The target was the archaeal 30S ribosomal protein S24e.

Target sequence: MNIKILEEVESKLLGIKRLVLEVDHANSATPKREDIKNHIVKKYSVESNLVAVRNIFTNFGMNTSKVIVNIYNNEKDLKFLEPPKGKKVEAKKAA

Starting binder sequence: NNDNEEEEDQYDDIYKVYKKLQYYAKDKGVDKKKTKKVLKKLKKQIKKIKKKKKKLSPKEFIEKLDKILEEAIKEIEKN

Co-folded model of the target and the binder:
């Protein structure tokens, strides 16, 4: 699994660094959020509890995916600003 | 369907702006009535940005949110 950073944007007031990634998963299934998170933790030398993987968009007919990741300045902001995806997923299913 | 997923991400960013303002106001001991007034102005500004969201790059969108949050924080501190 090869990860390329396409864009890096920072919001100082929100305390977020947002990454737009291109993930090449040629012979593998669509990457899991945990796998992407572990890669970012290692690459940026940050704690895993500061990284939130938001979205994974897989290009049809290609072995690449676009991934949006937020890195927070502290765990308090992450927990305050990022609701757990599991608890919010029900809104998507209802729609 | 990808549009729906991108829309949810932008709504999450908007939600974060609201929560950050409320957190900042509480931390500074600002009156709830004043915080609600400033939040109402912020919601109007965000509504304008939402109408332009498909014309904005992800970077432009978050930068506009950051700017209007900065203005709201200054308004909170003004009185």
């Amino acid at each position: 699994m090869n990860i390329k950073i396409l864009e890096e944007v920072e919001s100082k007031l929100l305390g977020i660094k947002r990454l737009v990634l291109e993930v090449d998963h040629a012979n593998s299934a669509t990457p899991k959020r945990e796998d992407i998170k572990n890669h970012i933790v290692k690459k940026y030398s940050v704690e895993s509890n500061l990284v939130a993987v938001r979205n994974i968009f897989t290009n049809f007919g290609m072995n690449t995916s676009k991934v949006i990741v937020n890195i927070y300045n502290n765990e308090k902001d992450l927990k305050f600003l990022e609701p757990p995806k599991g608890k919010k997923v029900e809104a998507k299913k209802a729609a | 369907n990808n549009d729906n997923e991108e829309e949810e991400d932008q709504y999450d960013d908007i939600y974060k702006v609201y929560k950050k303002l409320q957190y900042y106001a509480k931390d500074k001991g600002v009156d709830k009535k004043k915080t609600k007034k400033v939040l109402k102005k912020l919601k109007k500004q965000i509504k304008k940005i939402k109408k332009k969201k498909k014309k904005l790059s992800p970077k432009e969108f978050i930068e506009k949110l950051d700017k209007i949050l900065e203005e709201a924080i200054k308004e909170i501190e003004k009185n």

All structures and effects described here were predicted by computation, and none was measured.

## Design 1

E6I+I62F+D66S+E70D altered the binder's first and third helices. The original residues had no assignable partners, as the starting binder could not be placed reliably on the target. The swaps yielded a binder predicted to be about equivalent to the parent sequence. Its placement also remained uncertain, and the parent was kept.

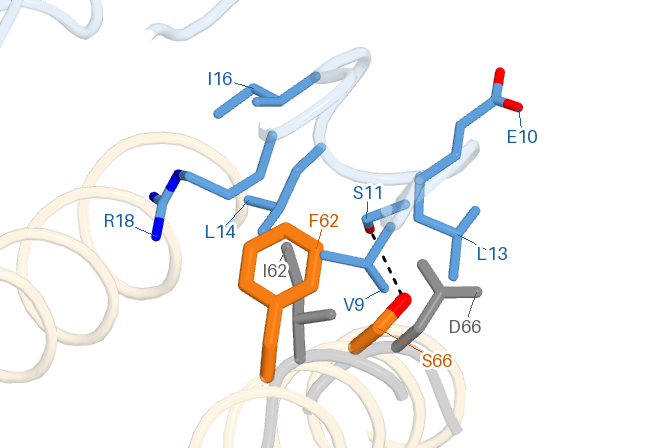
I62F and D66S near target V9, S11, L13 and R18, with old side chains gray, new ones orange and target residues blue. Only one of the repeated predictions is pictured each time, with dashes for its possible hydrogen bonds; the text goes by what most predictions agree on, which may be fewer bonds.

## Design 2

E8W+K16I+Y23F+L69M changed mainly helix 1, at positions without established contacts. Affinity was predicted to hold roughly steady. The added hydrophobic surface produced no dependable binding mode, and the swaps were dropped.

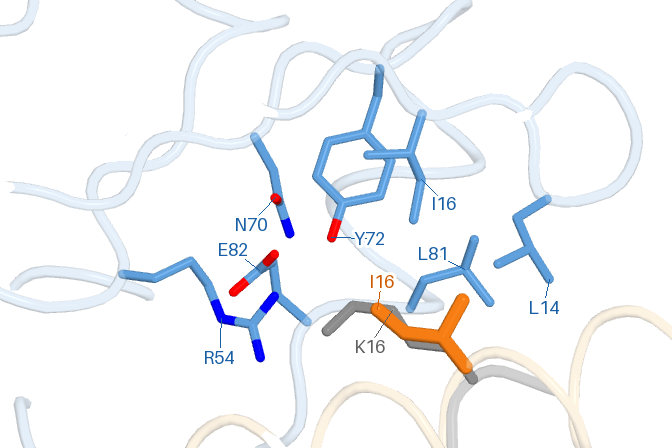
K16I with target I16, R54, Y72 and L81.

## Design 3

D9E+K16N+I62D+L69Y likewise replaced residues whose partners were unknown. With these swaps, predicted binding weakened, and they were discarded. No reliable structure explained the loss, although trading aliphatic I62 for a charged aspartate may have been costly.

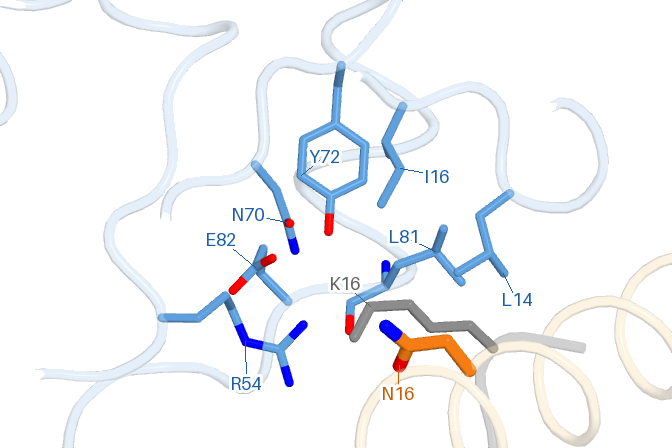
K16N with target I16, R54, Y72 and L81.

## Design 4

E5F+Y23F put phenylalanines at two helix 1 positions with no defined contacts. For this variant, the computed strength of binding persisted at about the same level. Binder F5 lay against target F57, K66 and I68, and binder F23 against target F80. These plausible aromatic pairings brought no clear gain, so the parent sequence stayed.

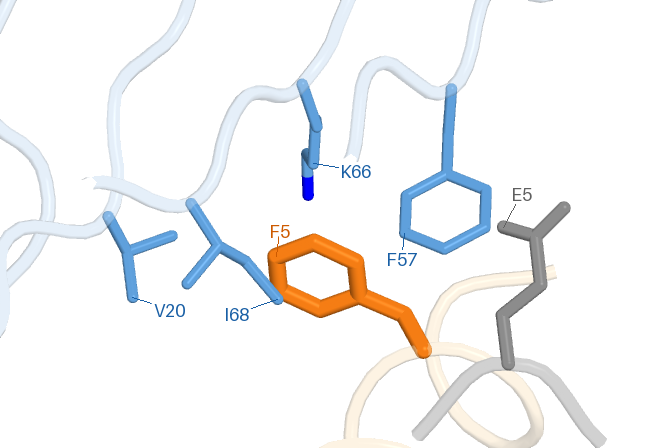
E5F with target F57, K66 and I68, the old binder superposed on the new pose.

## Design 5

E8Y+K20L removed two helix 1 charges, neither with a known partner. For this pair, predicted binding was essentially steady. The binder still had no settled position, and neither swap was kept.

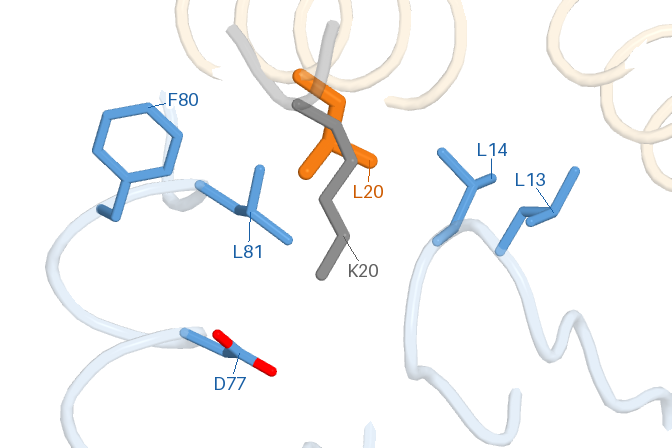
K20L with target L13, L14, F80 and L81.

## Design 6

E5K+E8A+K20M+L69V again changed residues lacking defined contacts. It yielded a binder predicted to be looser than the parent sequence and was set aside. The model was too uncertain to show why.

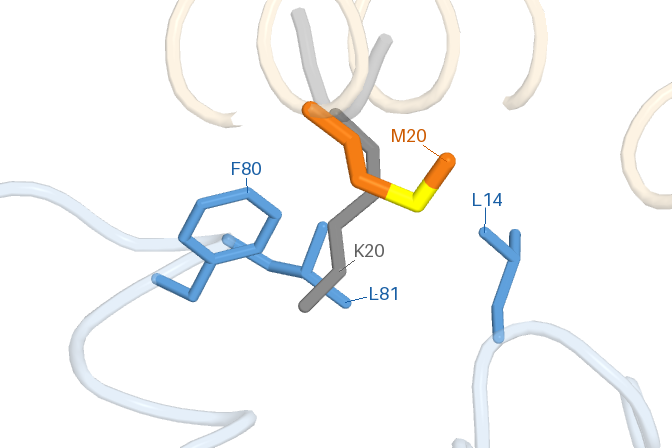
K20M with target L14, F80 and L81, the old binder superposed on the new pose.

## Design 7

K59A shortened a helix 3 lysine that had no established partner. Once the binder carried this swap, its predicted affinity rose sharply, and it became the parent sequence. The binder now took a defined position, with A59 against target strand residues E7 and V9. A small methyl group probably let the helix approach the sheet more closely than a long, charged lysine could.

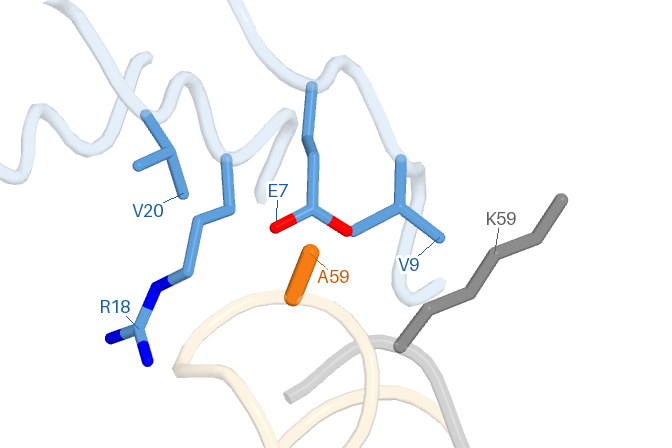
K59A with target E7, V9, R18 and V20.

## Design 8

N2V+K16W altered a loop and helix 1. Binder N2 had rested on target F57. Binder K16 had touched target I16 and L81 and formed a salt bridge with E82, while lying near the like-charged R54. With these swaps, predicted binding weakened severely, and they were rejected. The defined placement was lost, perhaps because tryptophan was too bulky for the site, although N2V may have contributed.

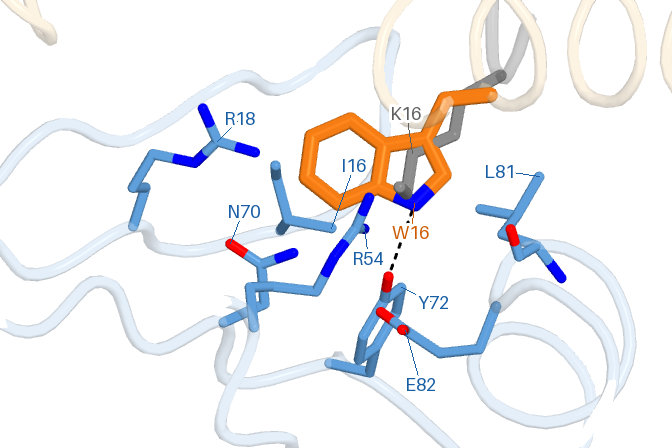
K16W with target I16, R54, L81 and E82.

## Design 9

Y23R+I62F replaced binder Y23, which had leaned on target F80, and binder I62, which had met target S11, L14 and R18. For this variant, the predicted strength of binding shrank greatly, and the parent sequence was retained.

Binder R23 stayed against F80 and paired with target D77, but came near the positive target K76. Binder F62 additionally reached target V9 and I16. Meanwhile, binder N2 and E6 left target F57, and binder D9 left target N55. Repulsion or these losses may have mattered, but the contacts did not clearly account for so large a drop.

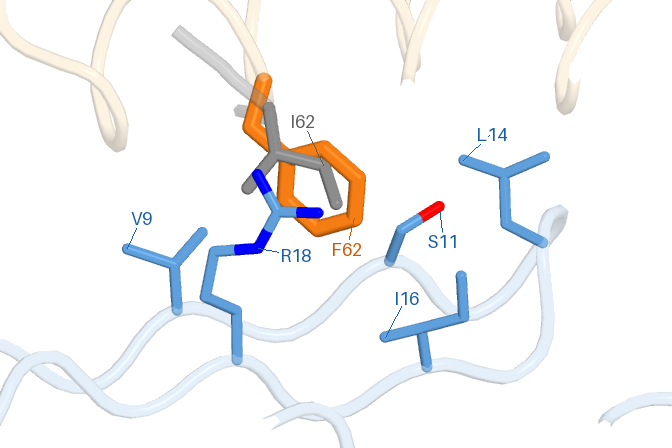
I62F with target V9, S11, L14, I16 and R18.

## Design 10

E8R+K16M changed binder E8, which had only grazed target K92, and binder K16, which had sat against target I16 and L81 near E82 and R54. For this pair, predicted binding was higher, and the design became the parent sequence.

Binder R8 merely brushed target N55, whereas binder M16 nestled against target Y72, L81 and P83. Helix 1 also gained contacts with target I68 and P83 while giving up others with F57 and N55. Flexible, uncharged methionine plausibly suited this partly hydrophobic site and avoided repulsion from R54, though the swaps were not separated.

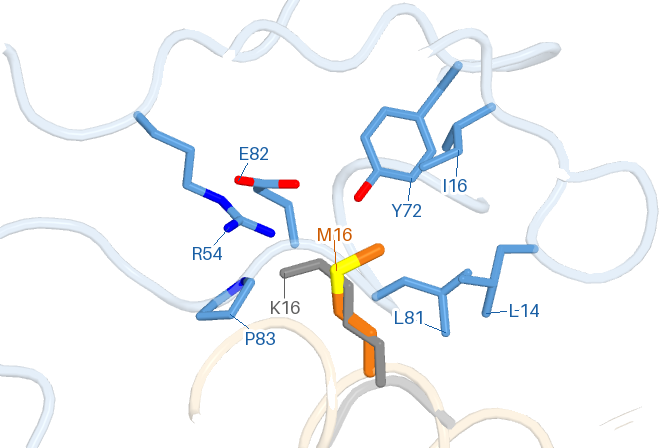
K16M with target R54, Y72, L81 and P83.

## Design 11

M16R replaced the methionine lying against target Y72, L81 and P83. It yielded a binder predicted to be looser, so methionine stayed. Binder R16 hydrogen-bonded to target Y72 and formed a salt bridge with E82, but approached target R18 and R54. Binder D13 also lost its salt bridge to R54, although binder D12 gained one. Positive charge beside these arginines probably cost more than the new polar bonds returned.

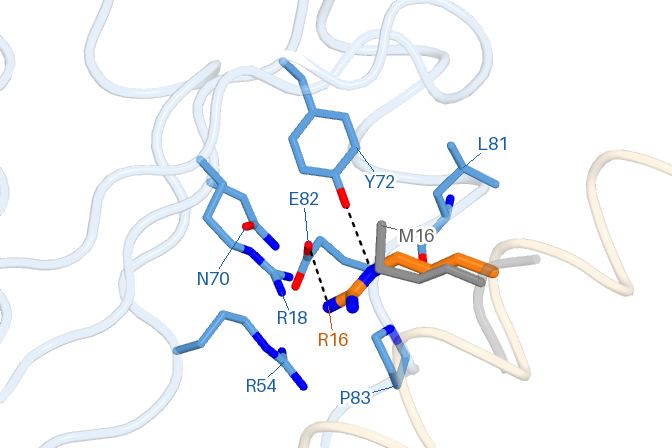
M16R with target R18, R54, Y72 and E82.

## Design 12

K19I+L69M altered both helices. Binder K19 had lain along target F80 and hydrogen-bonded to its backbone, and binder L69 had touched target L13 and L14. When the binder carried both swaps, its predicted affinity fell steeply, and they were abandoned.

Binder I19 contacted F80 and L81 but could not supply the hydrogen bond, and binder M16 lost target P83. Binder M69 kept the leucine's partners, making the missing bond the likelier, though unproven, cause.

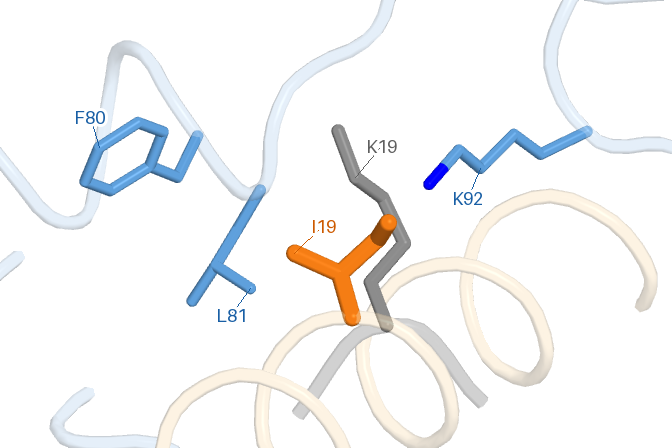
K19I with target F80, L81 and K92.

## Design 13

Y15R+K20Q replaced binder Y15, which had touched target P83, and binder K20, which had touched target L14. With these swaps, predicted binding improved, and both entered the parent sequence.

Binder R15 found no lasting partner. Binder Q20 lay against target L14 and L81 and hydrogen-bonded to the backbone of L13, while the backbone of binder P58 gained a bond to target R18. A neutral amide may have suited this spot by satisfying the loop backbone without placing charge among leucines, but Q20 was not tested alone.

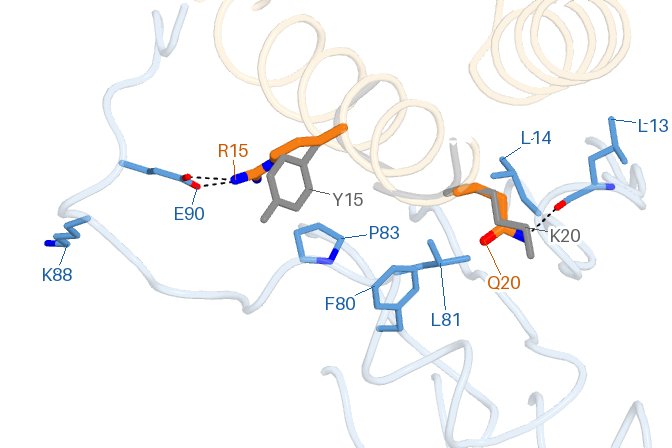
K20Q and Y15R with target L13, L14, L81 and P83.

## Design 14

V17P+D66S changed binder V17, which had touched target L14, and binder D66, which had hydrogen-bonded to target S11 and the L13 backbone. For this variant, the computed strength of binding shrank, and it was not kept.

Binder P17 still met L14, and binder S66 kept only the S11 hydrogen bond. The whole binder shifted, with E5 leaving target F57 and D9 leaving target R54 and I68. Proline may have distorted helix 1, although the shorter serine could share responsibility.

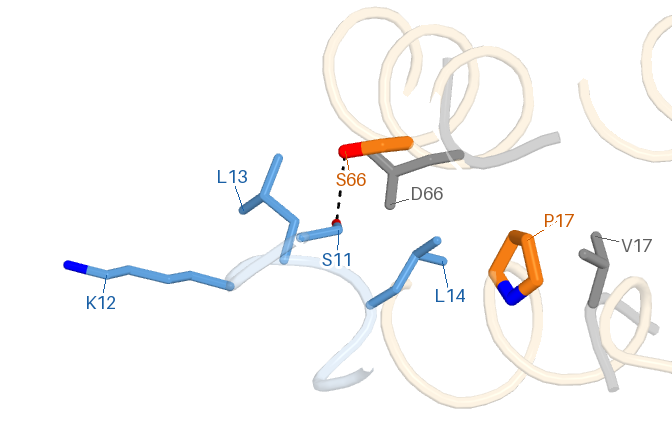
D66S and V17P with target S11, L13 and L14.

## Design 15

P58A replaced a helix 3 proline that had touched target V20 and I68 and accepted a backbone hydrogen bond from target R18. For this swap, predicted binding was about steady, and proline was retained. Binder A58 kept the bond and the I68 contact but lost V20, suggesting that V20 contributed little.

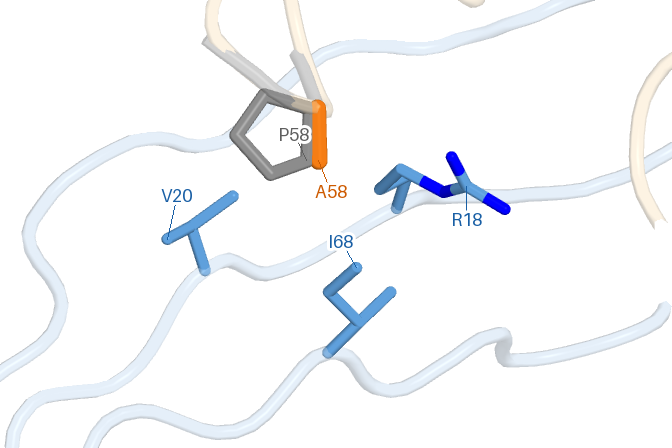
P58A with target R18, V20 and I68.

## Design 16

R15I+I73L changed binder R15, which had no persistent partner, and binder I73, which had touched target L13. It yielded a binder predicted to be roughly equivalent to the parent sequence, which was kept. Binder I15 also stayed unengaged and binder L73 still met L13, so either aliphatic side chain seemed adequate at position 73.

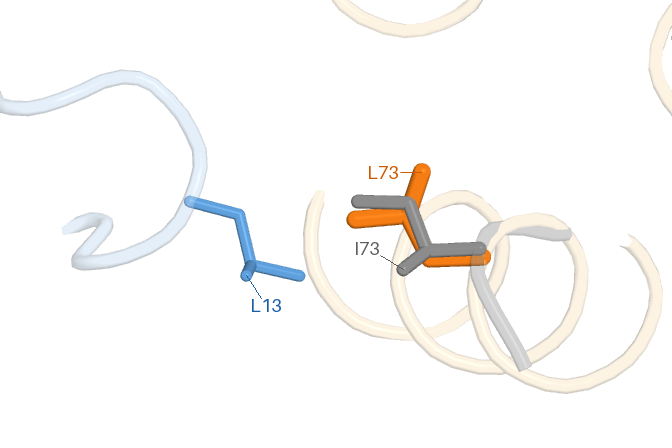
I73L with target L13.

## Design 17

Y23R+K26R+I62F+E63L altered both helices. Binder Y23 had touched target F80, I62 had touched target L14 and R18, and E63 had touched target V9, while binder K26 had no regular partner. With the binder carrying all four, its predicted affinity rose, and the swaps were kept.

Binder R23 lay against target F80 and formed a salt bridge with D77, while R26 remained free. Binder F62 spread across target V9, S11, L14, I16 and R18, and binder L63 gave V9 a nonpolar neighbor. Y23R+I62F had fared poorly in design 9, so the difference presumably lay in the accompanying or intervening swaps. R23 was no longer close to target K76, but no single swap could be credited.

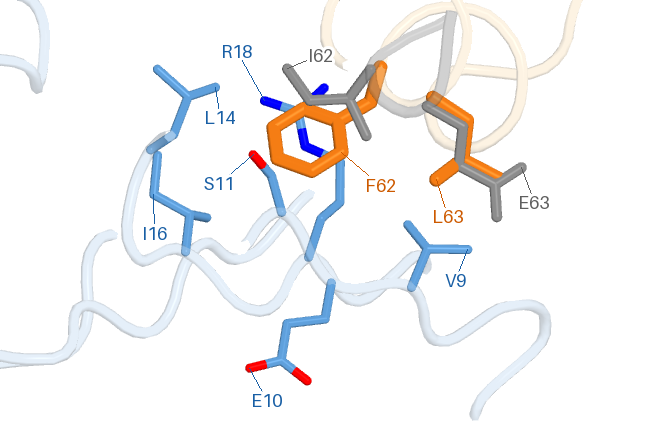
I62F and E63L with target V9, S11, L14, I16 and R18.

## What the predictions favored

Design 17 was the best overall, with a confidently modelled interface and far stronger predicted binding than the start. It carried E8R+Y15R+K16M+K20Q+Y23R+K26R+K59A+I62F+E63L.

Final binder sequence: NNDNEEERDQYDDIRMVYKQLQRYARDKGVDKKKTKKVLKKLKKQIKKIKKKKKKLSPAEFFLKLDKILEEAIKEIEKN

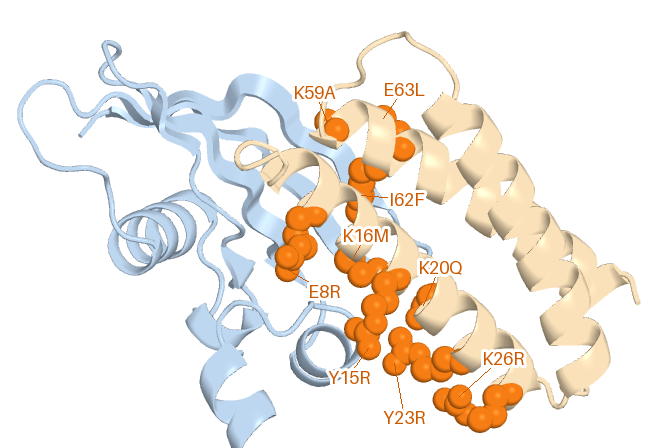
The final complex, with the target pale blue, the binder pale orange and side chains differing from the start as orange spheres.

On binder helix 3, the predictions favored a small residue at 59 against target E7 and V9, the clearest single gain. The best design extended this nonpolar face with F62 and L63 on the target's sheet and aliphatic residues at 69 and 73 on its L13 loop, while binder D66 hydrogen-bonded to target S11.

On binder helix 1, they favored uncharged, flexible methionine at 16 against target L81, and hydrogen-bond donors at 19 and 20 for the backbones of target F80 and L13. Acidic binder D9 and D13 complemented target R54, with D13 also reaching R18. Binder R23 paired with target D77, though its value appeared to depend on context.

The predictions argued against lysine at binder position 59 and positive charge at 16. Less certainly, because they came with other swaps, tryptophan at 16, proline at 17 and isoleucine at 19 were also disfavored.